Substitutions in a minibinder against a thiaminase-2/PQQC domain protein

The target is a thiaminase-2/PQQC domain-containing protein from Actinomycetota, and the sequence used here may be just one domain of it. The site is a largely helical surface with adjoining loops, where hydrophobic side chains lie among charged and polar ones.

Target sequence: MTSYFEEFTNAEAVLWNKYLYHPWMNGIREGSLTSDQFQFFLVQDMPYQRDFLNALLITSTRVVDPQAFLTLRDFISAEVEFEADLLDSAGVPWTFERWAAGPSREAYMNHLTRVAMEGTPGQVCAALLPCAAGFTGAMAEPSPKSSHPVIYQKWLEFYERPEQFSFSSALVRTFENEMAEAPATEIAHCKMIFTRSVQHQISVLDAAWRTEDRWQ

The starting binder, 92 residues long: MSKDEKILYALMEILAEVNDVKYFLLKKVDDRKFYRIIKGEKDDDDDEEIKELLKIIKVLFEVAKIIYKLIKKLAKKGGLEGITYESYRRRR

Backbone model:
């Protein structure tokens, strides 16, 4: 029997592939991404990662055995530190404006937070899965990274670590456990949430590709 | 409401409060890490306050496990399995 994660990605395969093979994703793998496009994504990812961690934390208060969710937050904490070190090595100055999310990123952050505040643990997993599984999957594609700028090599090497695969697999496993006895209406709701997260991910990659995400 | 129902809801409230304290302390740990990142501060890997918070959090995890086991036993004994902590928590 196909897992629910596989069922959800297959049901929206065109959208899923638009995400995994987005020009930004292709650009980092090929080494052709501009430094502005790369840095834009990372700067905007920092406030999002805080909301990702908080979603896991909120969910941990609603379950009897929170260990899976707490283990997942340890992986995200490590990613936050890695991204911060990468921006620091690139000489990106830390200012208040750099922490401020643009409208696309804020919309994604608000989607995660609303699901975390109001949803079931399964719905939270569905909301978080596209980021974790999609980046892990997209970065697993082979690349000739030895010819890339060093900063892109470091990025790709981070996603090649066994720890990154362990994180993605743990979130998938946690989600599948939540789905195992969920009623059909809950599964349909989780699919809708999952699909919306894929759409948000594409939007924040679009903004990074354009290096533009302005408030009016 | 029966006596058994009152006891069950009281235990669920206690568990919710324990979990709220866990949330507050873990969020304090997370926010402290993010604050350091925003300010560009390093060399806080040996923060004794965070180590103490994590010790307290571990104890609260053990307390929560005990309370939940008691909730499950009382709900089963009283025929109240339809009243779950997860449902109580969402309404609260």

All structures and binding effects described here come from computation and would have to be confirmed by experiment.

The binder's first helix supplies most of the starting interface, running from target T61, past L57 and L53, to W94 and W99. Along the way, binder D30 and D31 form salt bridges with target R73 and R50, respectively. The second helix meets target V64, P66 and L70, and the third reaches T61 and R62. Each mutant is made from, and compared with, the best design so far, which I call the reference.

I38L changes a first-helix isoleucine that rests against target W99. Predicted binding is essentially unchanged, and the substitution is not kept. The leucine reaches target W94 and F96 as well as W99, so touching more of this aromatic patch does not seem to be enough in itself.

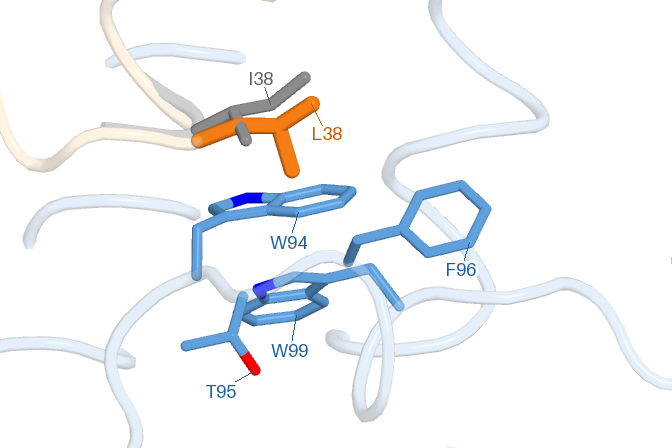
I38L beside target W94, T95, F96 and W99, with the old side chain in gray, the new one in orange and target residues in blue. Each close-up shows one of several predicted models, with close polar atoms joined by dashes; only those that persist from model to model count as bonds in the text.

Y23L replaces a first-helix tyrosine that hydrogen bonds to target N54 and lies across L57, I58 and T61. The mutant is predicted to bind worse. It has no reliable modelled placement, so I can only suspect that losing the ring or its hydroxyl is responsible.

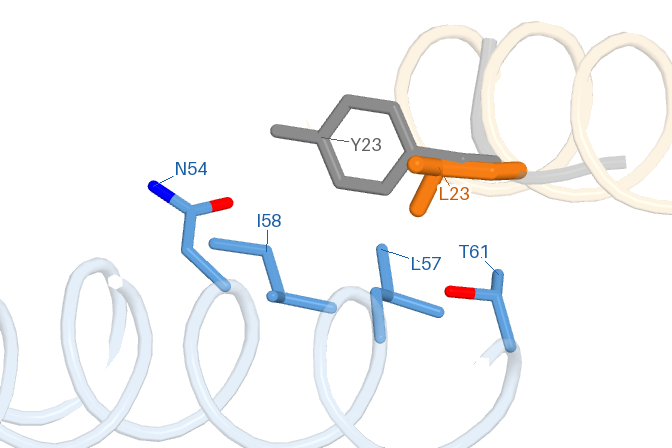
Y23L with target N54, L57, I58 and T61.

N19Y lies one turn earlier, where the asparagine touches target T61 and hydrogen bonds to its backbone. This substitution is predicted to impair binding. The binder's position is too uncertain for reading new contacts, though a bulky ring may fit poorly where a small amide approaches the target's main chain.

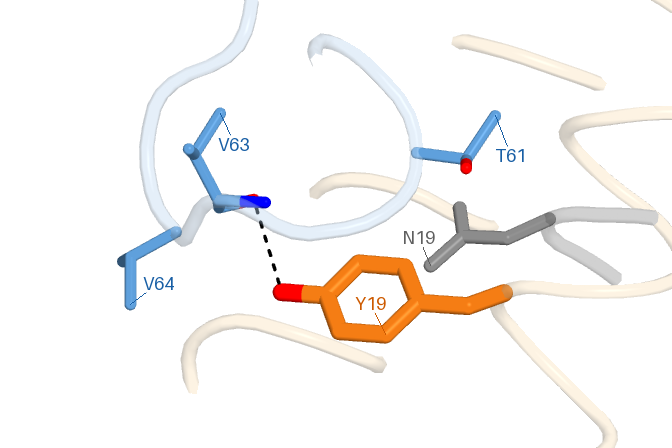
N19Y with target T61, V63 and V64.

Y23V puts a short, branched side chain in place of the tyrosine that spans target N54, L57, I58 and T61. The mutant is predicted to bind about as well as the reference, which stays. Valine retains L57 and T61, and binder I37 gains target A84, while binder N19 loses its hydrogen bond to target T61. The bond to N54 therefore appears dispensable in this setting.

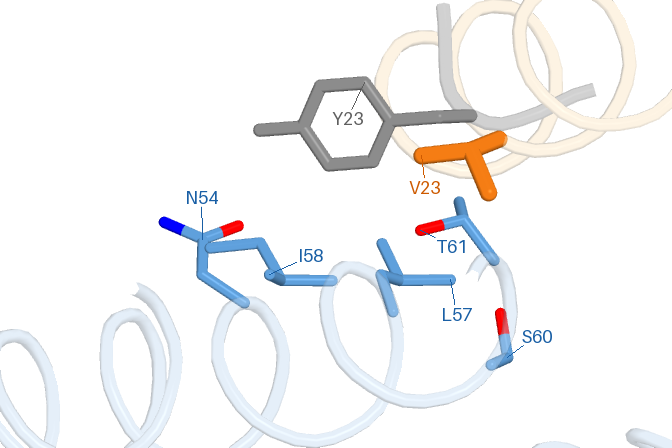
Y23V with target N54, L57, I58, S60 and T61.

Y23I swaps the same tyrosine, with its bond to target N54, for a side chain one carbon larger than valine. The result is a poorer predicted binder, with no dependable pose. Since valine is tolerated and both leucine and isoleucine are not, shape may matter more here than hydrophobic bulk.

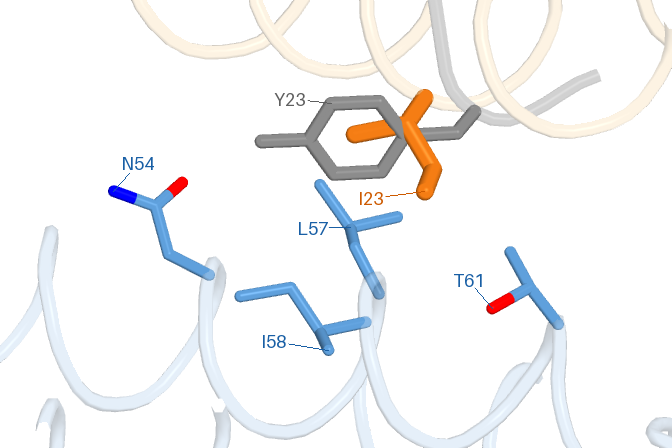
Y23I with target N54, L57, I58 and T61.

E86V alters a third-helix glutamate that only grazes target R62 and V64. The modelled interface is about as good as before, and the glutamate stays. Valine just brushes R62. Binder K22 gains contact with target T61 while binder Y23 and Y85 lose theirs, changes that may roughly cancel.

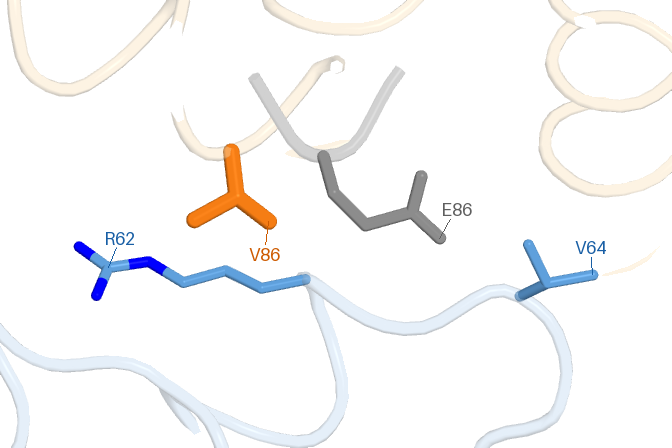
E86V with target R62 and V64.

I38E introduces a charge where the isoleucine meets target W99. The modelled interface improves, and this mutant becomes the reference. The glutamate lies against target T95 instead. Binder K33 gains a hydrogen bond to target S77, while binder F34 and I37 reach target W94 and A84, respectively. As leucine made no difference here, I infer that a polar residue beside this loop may let the end of the helix settle more favorably.

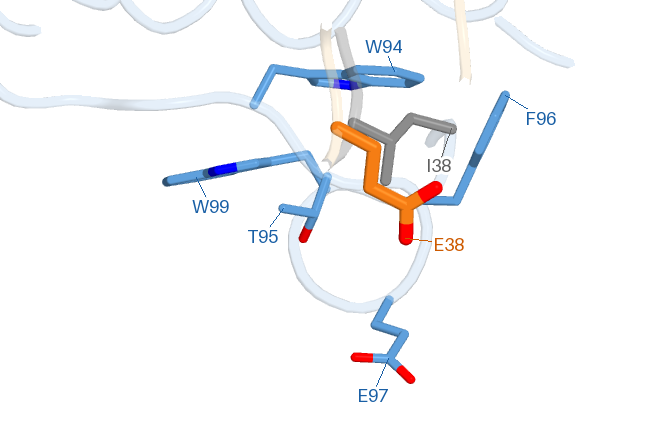
I38E with target W94, T95, F96, E97 and W99.

K27Q neutralizes a first-helix lysine that touches target L57 and sits near the similarly charged R50. The mutant is predicted to bind worse. Glutamine makes only glancing contact with target N54 and L57, binder K33 no longer rests against target S77, and binder F34 loses target W94. Any relief from repulsion seems outweighed by the lost packing.

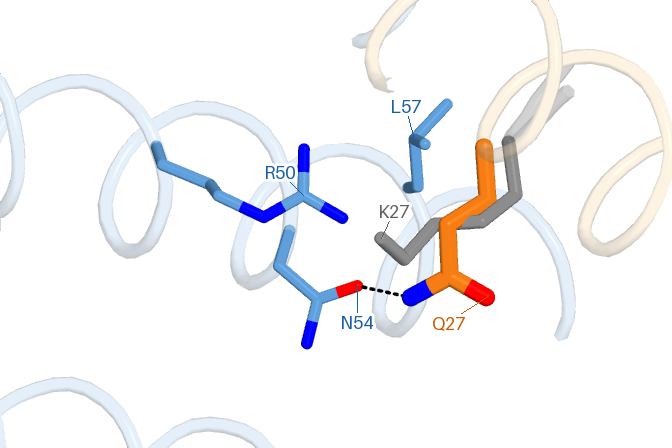
K27Q with target R50, N54 and L57.

K27R/D30E/F34M changes three first-helix residues together. In the reference, K27 lies by target R50 and L57, D30 pairs with target R73, and F34 sits among target R50, L53, V80, W94 and F96. The modelled interface deteriorates sharply. Arginine gains a hydrogen bond to target N54, and glutamate keeps the salt bridge while bonding to target S77, but methionine retains only V80 and F96. Losing the aromatic ring is a plausible cause, although the three effects cannot be separated.

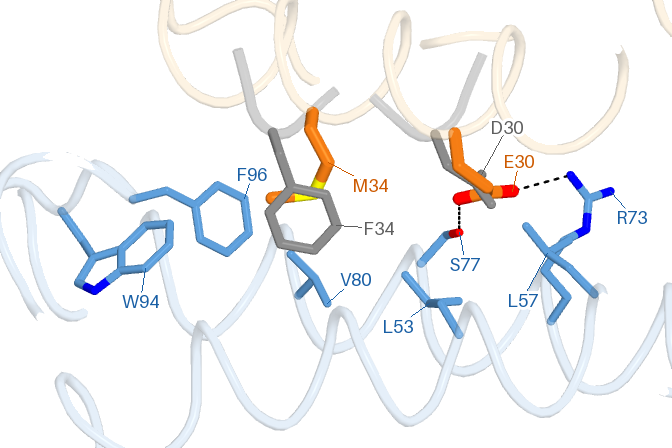
F34M and D30E with target L53, L57, R73, S77, V80, W94 and F96.

Y23L is now made in the reference carrying E38, where the tyrosine still bonds to target N54 and covers L57, I58 and T61. This is a much poorer predicted binder. Leucine keeps the contacts with L57, I58 and T61 but cannot bond to N54, and binder K33 loses its hydrogen bond to target S77. Having the same neighbors apparently does not make leucine equivalent to tyrosine.

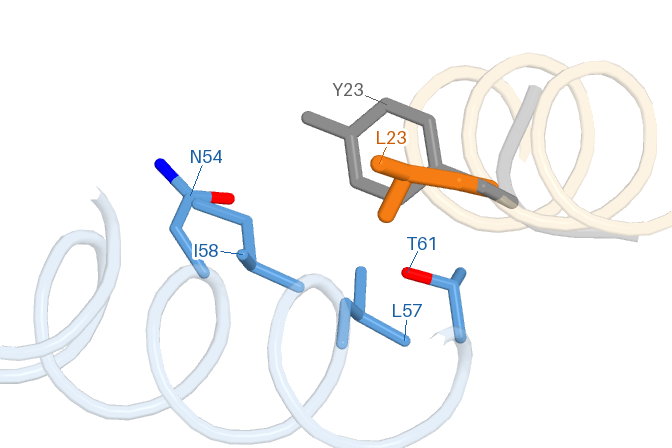
Y23L beside target N54, L57, I58 and T61.

R90E reverses the charge of a third-helix arginine that skims target E118, G119 and T120. It is predicted to improve binding and is carried forward. The glutamate has no persistent partner on the target. Elsewhere, binder E86 gains a hydrogen bond to the backbone of target V64 and binder F34 reaches target M46, while binder F61 leaves target P66. The benefit may come from a shift in how the binder sits, since contacts at position 90 do not explain it.

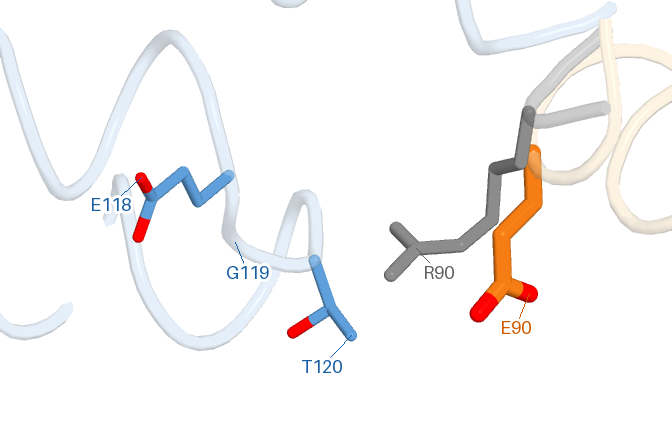
R90E with target E118, G119 and T120.

K27Q, in this new reference, replaces a lysine that rests on target N54 and remains close to R50. The substitution is predicted to impair binding severely. Glutamine hydrogen bonds to N54, but binder K33 loses its packing against target E81, and binder Y85 loses target V63. In both backgrounds glutamine costs contacts elsewhere, which suggests that the lysine helps seat the binder despite the nearby positive charge.

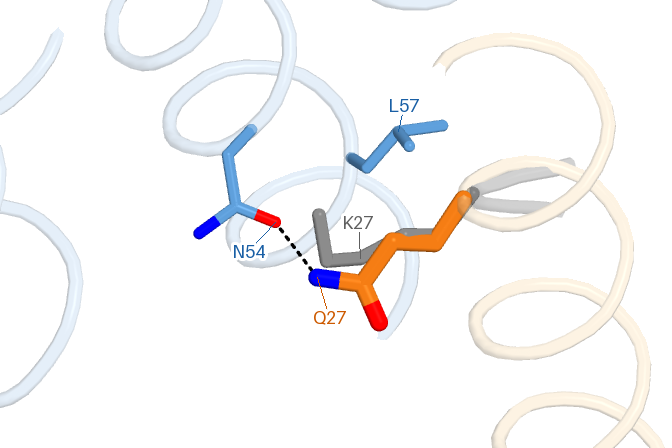
K27Q with target N54 and L57.

F34Y/E38D/Y68V involves two helices. On the first, F34 contacts target M46, Q49, R50, L53, V80 and W94, while E38 lies against target T95 and F96 and bonds to the F96 backbone. On the second, Y68 touches target V64. The mutant is predicted to bind better and becomes the reference. Y34 adds hydrogen bonds to the backbone of target M46 and R50, with its ring against V80, W94 and F96. D38 and V68 keep their predecessors' contacts. A ring anchored by its hydroxyl is an attractive explanation, but no mutant isolates that substitution.

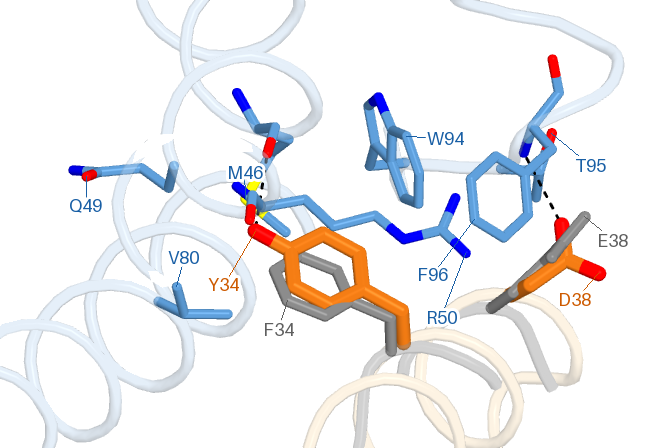
F34Y and E38D with target M46, Q49, R50, V80, W94, T95 and F96.

Y23L, on top of these changes, removes the same tyrosine contacts with target N54, L57, I58 and T61. The modelled interface deteriorates. Leucine holds on to all but N54, which binder K27 also stops touching. Losing N54 may contribute, but the earlier tolerance of valine argues that leucine's own shape matters too.

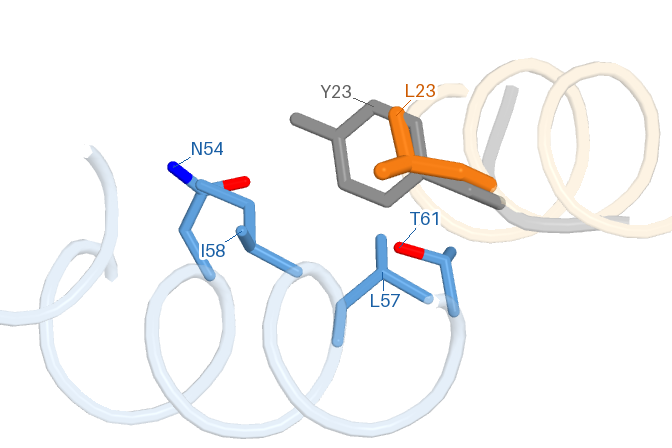
Y23L shown against target N54, L57, I58 and T61.

I37V trims one carbon from a first-helix isoleucine that contacts target M46 and A84. The mutant is predicted to bind far worse. Valine makes no lasting contact with the target. Binder Y34 also loses its bond to the backbone of target R50, and binder D38 and K27 no longer rest against target F96 and N54, respectively. The isoleucine's extra reach probably helps hold this stretch of helix in position.

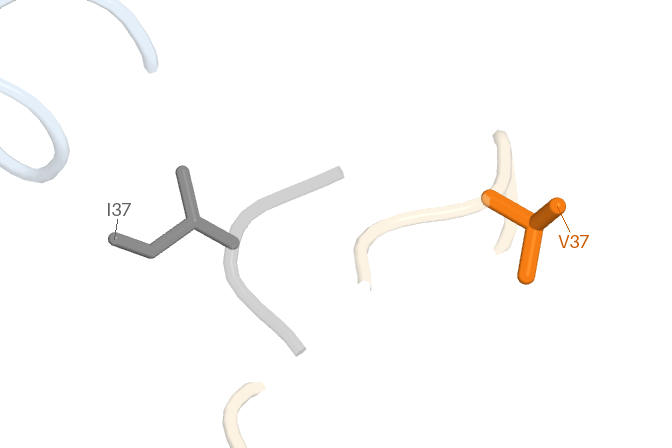
I37V, with the old binder laid onto the new pose and no target residue close enough to be drawn.

The best design is thus the F34Y/E38D/Y68V mutant, which differs from the start by F34Y/I38D/Y68V/R90E. It is a far better predicted binder than the starting design, and its interface is modelled with confidence.

Final sequence: MSKDEKILYALMEILAEVNDVKYFLLKKVDDRKYYRIDKGEKDDDDDEEIKELLKIIKVLFEVAKIIVKLIKKLAKKGGLEGITYESYRERR

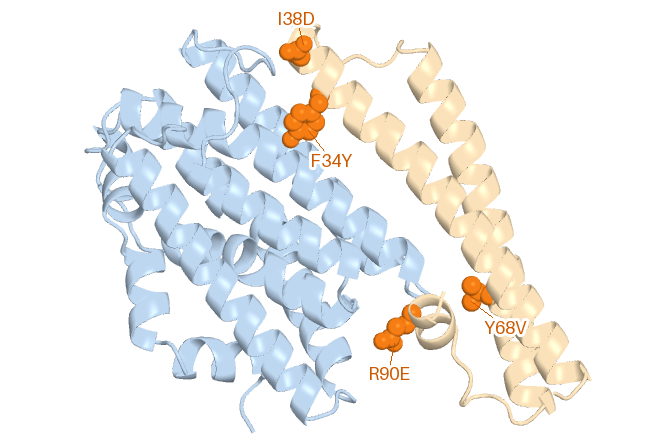
The final complex, with the target in pale blue, the binder in pale orange and side chains that differ from the start as orange spheres.

Against this target, the predictions favor a first helix that combines close packing with polar anchors. They point to an aromatic residue at binder position 34, among target M46, R50, V80 and W94, and to isoleucine at 37 to reach target M46 and A84. At 38, beside target T95 and F96, an acidic residue is preferred to an aliphatic one. Tyrosine at 23 and lysine at 27 are worth keeping, although valine at 23 is tolerated in the starting background.

Around this core, the final model pairs binder D30, D31 and K33 with target R73, R50 and E81, though none of these is tested alone. Binder Y85, E86 and R89 hydrogen bond to the target backbone at T61 and V64, and glutamate is favored over arginine at binder position 90. The predictions argue against tyrosine at 19, leucine or isoleucine at 23, glutamine at 27, valine at 37 and the combination K27R/D30E/F34M. They also caution against trading packing along the first helix for an extra hydrogen bond or the removal of a like charge.